The target is an HPt domain-containing protein from Candidatus Phycosocius bacilliformis, and the sequence used may be just one domain of it. HPt domains are helical proteins that relay phosphoryl groups in bacterial signalling.

Target sequence: MMRLDITKPDLSTLKSTYLSSLAVDQDRITGLLSELTYGLAEPRTYKELHRIAHAQAGNAATFGFERLGDAARTINQRLNQAHELSAELEAEVIAWLGELQQICRSYR

The binder is a nanobody, whose three CDR loops do most of the reaching.

Starting nanobody: QVQLVESGGGLVQAGDSLRLACAASGITIEFFQMGWFRQAPGKEREYIARINPDGSGTYYADSVKGRYTISRDNAKNTAYLQMNSLKPEDTANYYCAARAGVNTDTSPSAYYYWGQGTQVTVSS

Here is the predicted structure of the unmutated complex.
């Protein structure tokens, strides 16, 4: 009888779990990109962005995506401080969301 | 890390054409307004052209209108500047730049990501 290894999952398993969870948000990420890119952002747009940034700040590094997690943490902190994005933060948010979307497309 | 890498510059004669390319990595240009600027020695950086994220709108500075065409290929993550009927006054270092949104502000400070430039020299 094979014993279950209870120490921890390997990095490929953690990566796969993260990608599956990110795929749940794929449509929302695409919608946010469109709204921000075309100047159609509303209060609900910023609430949804904030939710995703908060979730990614807590999760991405745990699953081996440390740089994306660091970006999410910075974005989350900036969103806590502002009622609207500065032009600089907006470019960083769009770059970050675009990268998340590309990851979703690459691993489907 | 975002990189914009310009190519296609060189030495040409007045009346010639050149096509510049700006290859991007670290961003998906589909979500960015792309722009071209130039800087001649001893002068400030000059706006030349911009293109909306989906390609639906192209805009030009008066100094190049009718001679230059900006375009993009989002699948290749690359923007282009076709320059026709080149004049010695077009001699400059040409920069690709990116910004969020579809805003009409053409100042260099409105653009966040910049290439290192490609030199275009037009001899008489």
């Amino acid at each position: 009888m094979m014993r279950l290894d209870i120490t921890k999952p390997d990095l490929s398993t953690l990566k796969s779990t993260y990608l599956s969870s990110l795929a749940v948000d794929q449509d929302r990420i695409t919608g946010l990109l469109s709204e921000l890119t075309y100047g159609l952002a509303e209060p609900r747009t910023y609430k949804e962005l904030h939710r995703i940034a908060h979730a990614q700040a807590g999760n991405a590094a745990t699953f081996g995506f440390e740089r994306l997690g660091d970006a999410a943490r910075t974005i989350n902190q900036r969103l806590n401080q502002a009622h609207e994005l500065s032009a600089e933060l907006e470019a960083e948010v769009i770059a970050w969301l675009g990268e998340l979307q590309q990851i979703c497309r690459s691993y489907r | 890390q975002v990189q914009l890498v310009e190519s296609g510059g060189g030495l040409v004669q007045a009346g010639d054409s050149l096509r510049l390319a700006c290859a991007a990595s670290g961003i998906t240009i589909e979500f960015f307004q792309m722009g071209w600027f130039r800087q001649a020695p001893g002068k400030e950086r000059e706006y030349i052209a911009r293109i909306n994220p989906d390609g639906s709108g192209t805009y030009y500075a008066d100094s190049v209108k009718g001679r230059y065409t900006i375009s993009r290929d989002n699948a290749k993550n690359t923007a282009y500047l076709q320059m026709n009927s080149l004049k010695p006054e077009d001699t400059a270092n040409y920069y690709c730049a990116a910004r969020a949104g579809v805003n009409t502000d053409t100042s260099p400070s409105a653009y966040y990501y910049w290439g290192q430039g490609t030199q275009v020299t037009v001899s008489s």

Residues are numbered sequentially along each chain, not by an antibody scheme. Both the structures and the outcomes below are computed by a structural model; they are plausible, but nobody has verified them by experiment.

The site lies mostly on the target's helices. L33, L36, I94 and A95 give it a greasy character, A91 and G98 add small surfaces, and Y38 offers an aromatic ring. Around these sit acidic residues: E88, E90, E92 and E99. In the starting model, binder F31 and F32 in CDR1 cover L33, A91, I94, A95 and G98 of the target. P53 and D54 in CDR2 meet T37 and Y38. From CDR3, A100, Y112 and Y113 settle around E88, E90 and A91, while V102 meets Y38.

Each variant below is compared with the working design, the best one so far.

### Variant 1: F31G and P53I

Q: F31 sits in CDR1 and P53 in CDR2. What happens when F31 loses its side chain and P53 becomes a branched, greasy isoleucine?

A: Predicted affinity is much lower, and the working design stays as it is. F31 lies against L33, I94 and G98 of the target, and P53 against T37. With both substitutions, the model no longer settles on a reliable placement, so the new contacts can't be read. Glycine has nothing to fill the space of a phenyl ring, which is a likely contributor, but the pair can't be separated here.

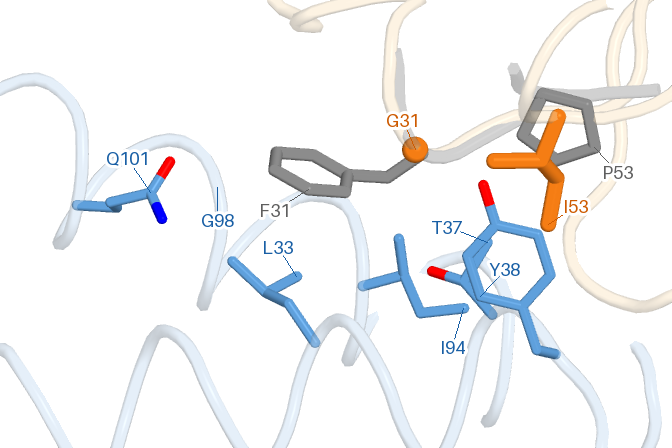
F31G and P53I, with the variant laid onto the earlier design's pose: old side chains in gray, new ones in orange, and target residues, including L33, T37, I94 and G98, in blue. The close-ups each come from a single predicted structure, whose polar contacts are dashed; the discussion ignores those that don't recur across predictions.

### Variant 2: I27F and P53G

Q: I27 is in CDR1, near the edge of the interface. Can it take a larger aromatic ring while P53 in CDR2 is cut back to glycine?

A: Predicted affinity is lower, so neither substitution is kept. Residue 27 grazes target A95 both before and after. P53 gives up its contact with T37, since G53 holds nothing steadily. Binder E30 gains a salt bridge with target R105, yet the design still drops. The lost proline surface may matter, though I27F came along with it.

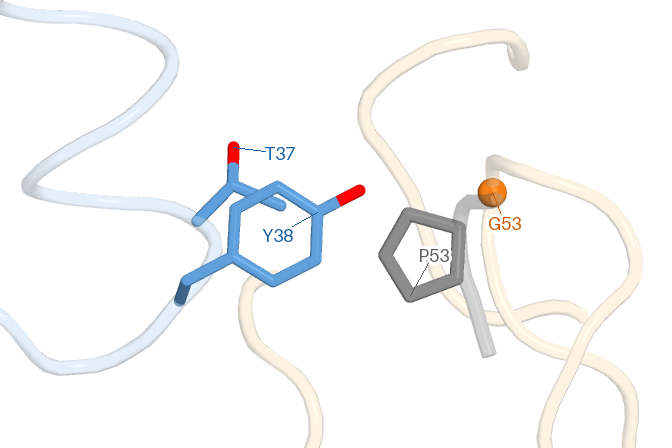
P53G, from the variant that also carries I27F, beside target residues T37 and Y38.

### Variant 3: R99K and T104S

Q: Both residues are in CDR3, and both changes are conservative: one positive charge for another, and one small hydroxyl side chain for another. Do they matter?

A: Predicted affinity is higher, and both substitutions join the working design. Neither position touches the target steadily, before or after. The E30 to R105 salt bridge appears here too, but it also appeared in the previous variant, which did worse, so it is a poor explanation. The contacts leave this gain unexplained, and they don't say which substitution earns it.

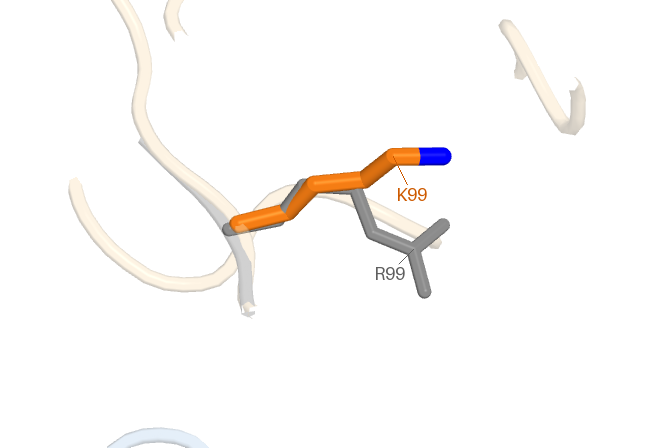
R99K, with no target residue close enough to be drawn.

### Variant 4: Y113L

Q: Y113 lies near the end of CDR3. Can a leucine, greasy but not aromatic, take its place?

A: No: predicted affinity is much lower, and Y113 stays. The tyrosine rests on target A91. With leucine, the model loses confidence in how the two proteins dock. Leucine is smaller and lacks both the ring and the hydroxyl, so it probably can't do the tyrosine's job.

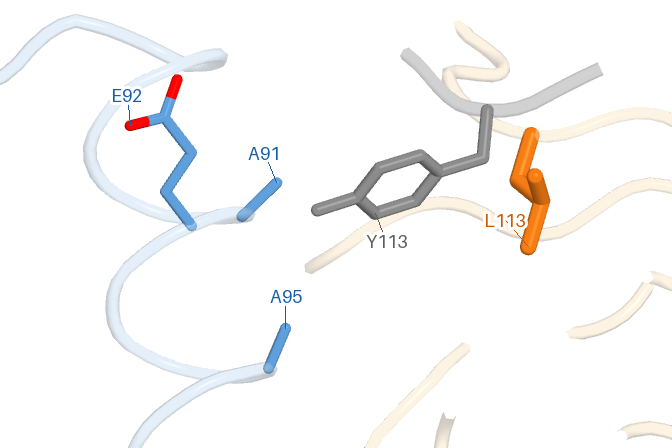
Y113L beside target residues A91, E92 and A95.

### Variant 5: Y112H

Q: Next door in CDR3, Y112 is swapped for histidine, a smaller ring that can carry a positive charge. How does the design respond?

A: Predicted affinity is higher, and H112 enters the working design. This comes despite apparent losses: Y112 hydrogen-bonds to target E88 and E92 and packs against both and A91, whereas H112 keeps only the packing on E88 and A91. The E30 to R105 salt bridge goes as well. One plausible reason is charge, as a histidine that is at least partly positive would suit this acidic patch.

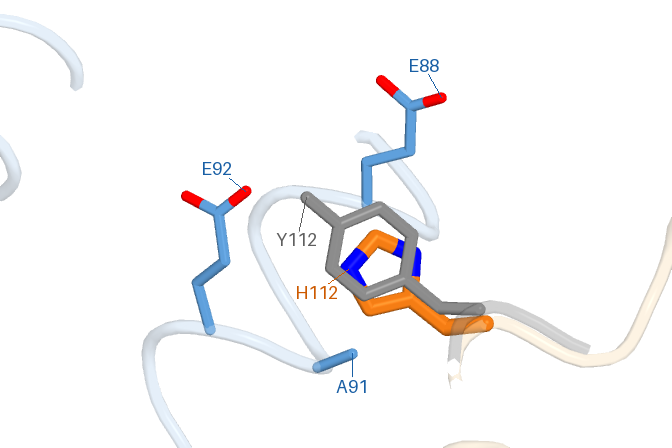
Y112H beside target residues E88, A91 and E92.

### Variant 6: N103S and H112L

Q: The new H112 is replaced by leucine, and N103, also in CDR3, becomes the smaller serine. Is a greasy side chain as good at position 112?

A: Predicted affinity is much lower, and the working design keeps N103 and H112. On paper the contacts look fine: L112 still packs on E88 and A91, F31 picks up I94, and D54 picks up Y38. Position 103 has no steady contact in either version. Leucine offers no polarity or charge to the neighbouring glutamates, which may be the problem, though N103S could share the blame.

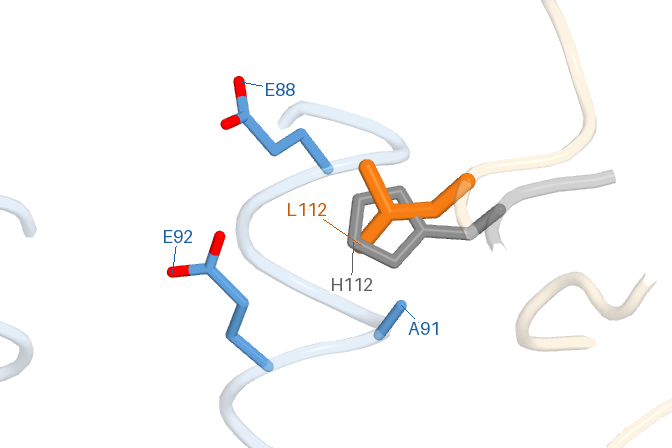
H112L, from the variant that also carries N103S, beside target residues E88, A91 and E92.

### Variant 7: A100K and Y113M

Q: A100 is a tiny residue in CDR3 with acidic target residues close by. Does a lysine there help, alongside a flexible methionine at 113?

A: Predicted affinity is much lower, and both substitutions are dropped. A100 sits snugly on E90 and A91 of the target, and Y113 makes light contact with A91, E92 and A95. After the change, the modelled docking is too uncertain to interpret. Lysine's charge should suit E90, so its bulk is the likelier trouble, but Y113M clouds the reading.

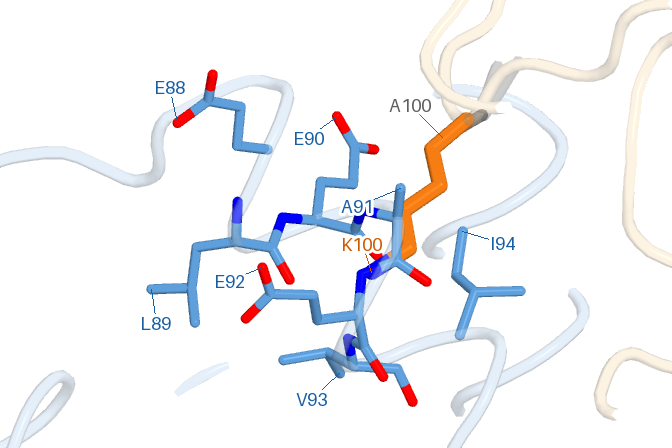
A100K, with the variant, which also carries Y113M, laid onto the earlier design's pose, near target residues including E90, A91 and I94.

### Variant 8: F32I

Q: F32 is the second phenylalanine in CDR1. Would isoleucine, just as greasy but without the ring, serve instead?

A: Predicted affinity is much lower, and F32 remains. The phenylalanine covers A91, I94 and A95 of the target, and the isoleucine version has no dependable pose. Greasiness alone seems not to be enough; the broad, flat ring probably covers this surface better.

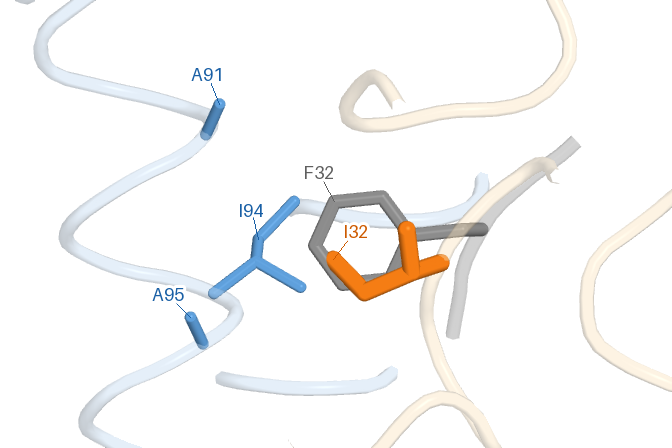
F32I beside target residues A91, I94 and A95.

### Variant 9: A100Y

Q: Position 100 in CDR3 now receives a tyrosine, large and aromatic. Is there space for it?

A: Apparently not, as predicted affinity is much lower and A100 is retained. The alanine's close packing on E90 and A91 gives way to an interface the model can't place with confidence. Tyrosine is far larger than alanine, and crowding is the simplest inference.

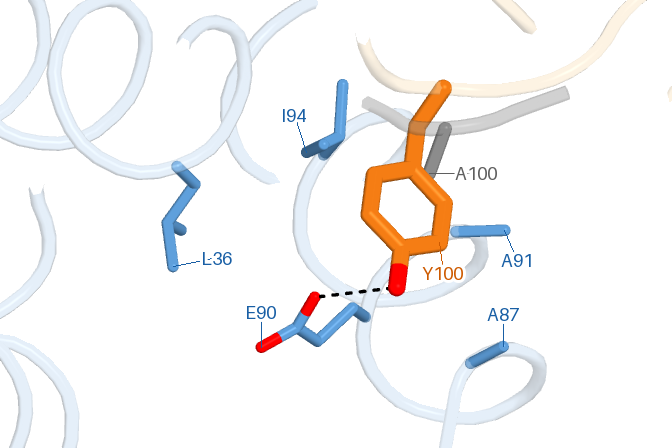
A100Y near target residues L36, A87, E90, A91 and I94.

### Variant 10: S104T

Q: This substitution puts back the threonine that position 104 in CDR3 had at the outset. Does the extra methyl group change anything?

A: Predicted affinity is higher, and T104 returns to the working design. Residue 104 still has no steady contact with the target. Elsewhere, F31 gains packing on I94, and V102 gains packing on G39. An indirect effect through the shape of CDR3 is possible, but the contacts don't establish it.

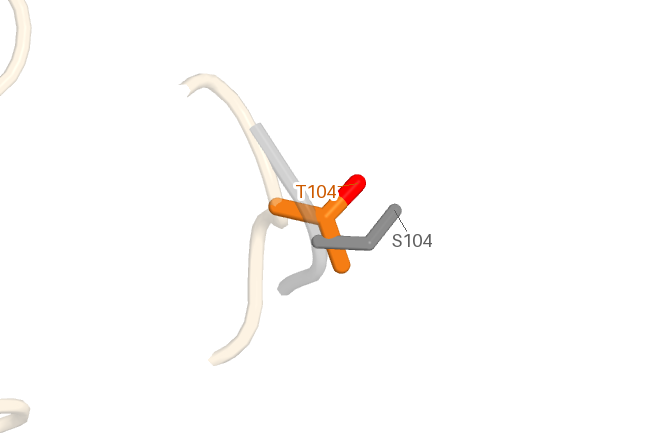
S104T, with no target residue close enough to be drawn.

### Variant 11: D54E

Q: D54 is in CDR2. What does glutamate do there, with the same charge on a side chain one carbon longer?

A: Predicted affinity is much lower, and D54 stays. Residue 54 only brushes target Y38, whichever acid is present. The losses lie elsewhere: F31 no longer packs on I94, nor V102 on G39. With charge unchanged, the added length is the likely culprit, though the contacts don't show how it does its harm.

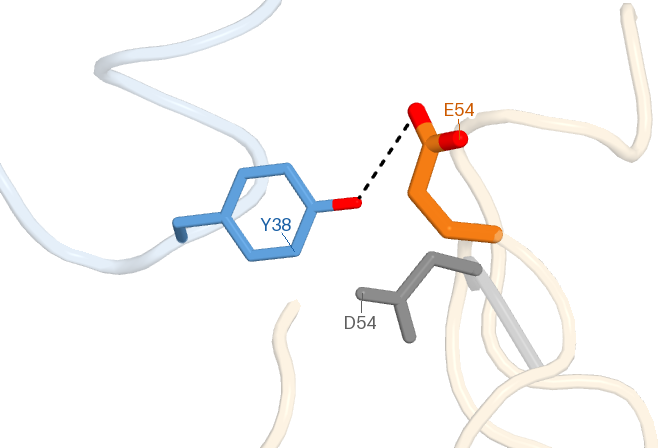
D54E beside target residue Y38.

### Variant 12: F32L

Q: F32 in CDR1 is tested again, this time with leucine, whose branch point sits further out than isoleucine's. Is that a closer stand-in?

A: It fares no better than isoleucine did: predicted affinity is much lower, and F32 is kept. The packing on A91, I94 and A95 is replaced by an unreliable pose. Two different aliphatic side chains now fail in the model here, which strengthens the inference that the aromatic ring matters.

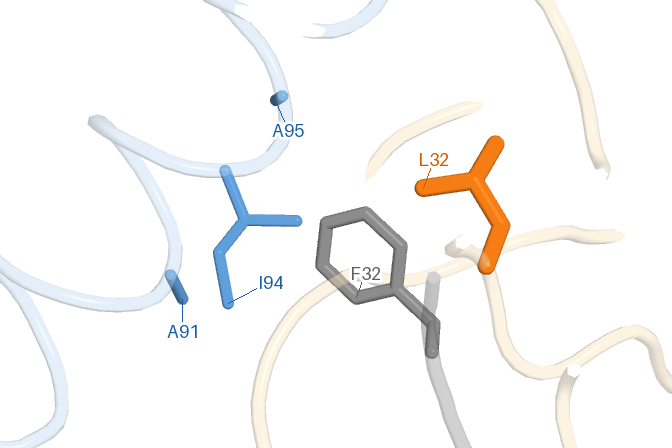
F32L beside target residues A91, I94 and A95.

### Variant 13: G26L

Q: G26 sits at the start of CDR1. Can a leucine there pick up extra contact?

A: It can, but predicted affinity is about the same, so G26 is kept. The glycine lightly touches A95 and E99 of the target, while L26 packs on R67. Leucine can't pair with arginine's charge, which may be why the added contact brings no visible benefit.

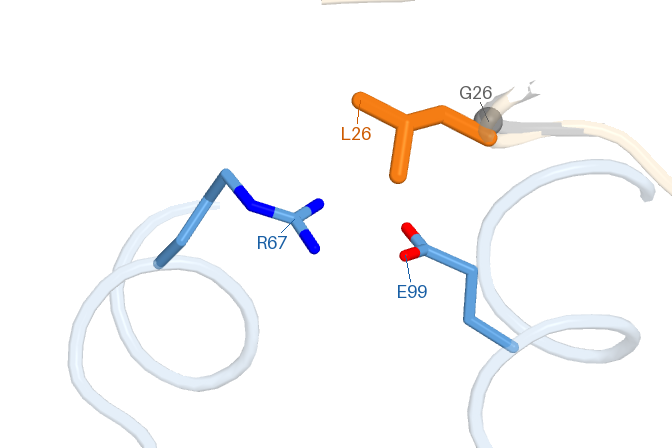
G26L beside target residues R67 and E99.

### Variant 14: F31V

Q: F31 in CDR1 is now changed alone, to the small, branched valine. Does the position tolerate it?

A: Predicted affinity is much lower, and F31 holds its place. The phenylalanine packs on L33 and I94, and with valine the docked pose becomes uncertain. Valine is greasy too, but it is much smaller and probably leaves part of that surface uncovered.

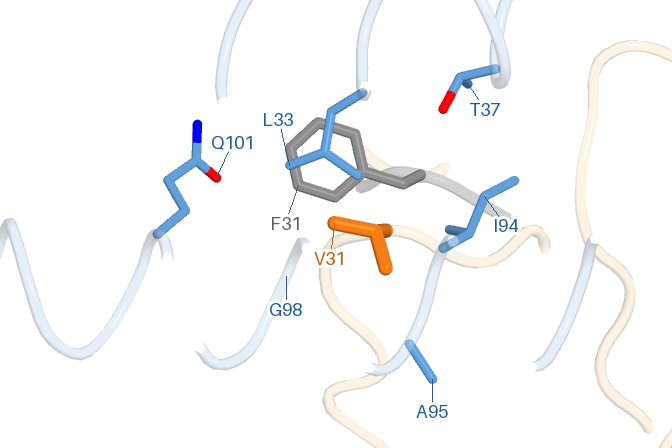
F31V near target residues including L33, I94 and G98.

### Variant 15: A100K

Q: Lysine returns to position 100 in CDR3, this time with Y113 left intact. Was the earlier partner substitution to blame?

A: Not for all of it, because predicted affinity is again much lower, and A100 remains. The packing on E90 and A91 gives way to a pose that can't be trusted. The substitution is harmful by itself in the model, which suggests that lysine's size outweighs any attraction to E90.

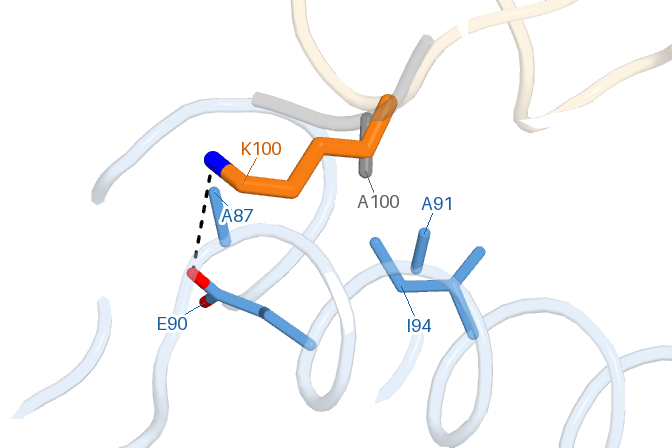
A100K near target residues A87, E90, A91 and I94.

### Variant 16: F31L

Q: Leucine is larger than valine. Is it enough to replace F31 in CDR1?

A: Predicted affinity is much lower here too, and the working design keeps F31. Its packing on L33 and I94 has no trustworthy counterpart in the leucine version. As at position 32, a ring seems to be needed, not just a greasy side chain.

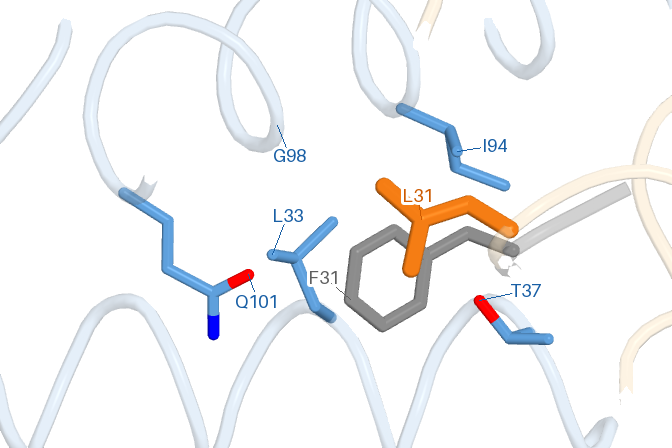
F31L near target residues including L33, I94 and G98.

### Variant 17: E30Q

Q: E30 in CDR1 becomes glutamine, which is nearly the same size but uncharged. Does the negative charge count?

A: Predicted affinity barely moves, and E30 is left in place. Both side chains touch T37 and Y38 only lightly. The charge appears to matter little here, in keeping with the way the salt bridge to R105 came and went without tracking the outcome.

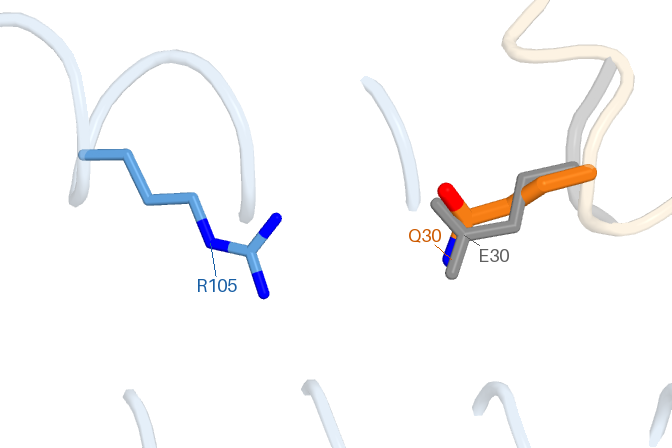
E30Q beside target residue R105.

### The final design

The best design overall is the one set by S104T. It differs from the start by R99K and Y112H, with T104 back to its original identity, and its predicted affinity is far higher than the starting design's.

Final nanobody: QVQLVESGGGLVQAGDSLRLACAASGITIEFFQMGWFRQAPGKEREYIARINPDGSGTYYADSVKGRYTISRDNAKNTAYLQMNSLKPEDTANYYCAAKAGVNTDTSPSAYHYWGQGTQVTVSS

The model is confident in this interface. I27, F31 and F32 cover L33, A91, I94 and A95, and P53 meets T37. A100 and H112 share A91, flanked by E90 and E88, while V102 packs on Y38 and G39.

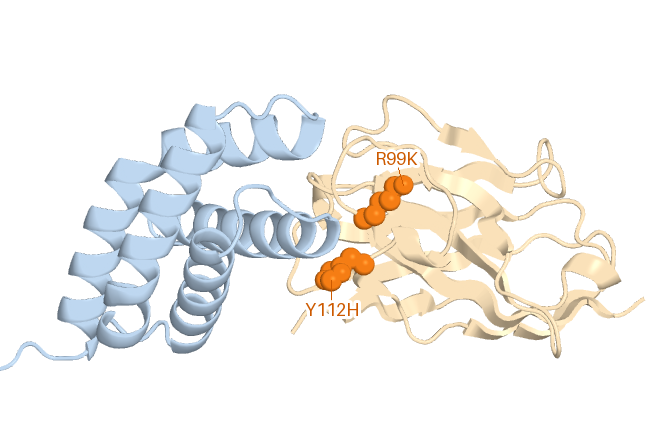
The whole final complex, with the target in pale blue, the binder in pale orange, and the side chains that differ from the start as orange spheres.

### What this target wants from a binder

The predictions favor two aromatic side chains in CDR1. F31 and F32 cover the greasy helical surface around L33, A91, I94 and A95, and no aliphatic replacement tried alone at either position holds up. Avoid trimming them.

Position 100 wants to stay small. Lysine and tyrosine both fail there, so bulk is the thing to avoid, even when its charge looks attractive beside E90.

At position 112, histidine is favored over tyrosine next to E88 and A91. Leucine looks poor, though it was tried only together with N103S. Y113 should stay a tyrosine: leucine alone fails, while methionine was tested only alongside the harmful A100K.

In CDR2, keep D54, since even glutamate is costly. P53 is probably worth keeping for its contact with T37, but both of its replacements came with a second substitution.

Positions 26 and 30 look tolerant of the single changes tried. Positions 99 and 104 are a reminder that residues without steady target contacts can still accompany a predicted gain. The gain from R99K and T104S was never split, and threonine later proves better than serine at 104. Finally, an added contact is not a reliable sign of improvement: several variants gain one and still do no better.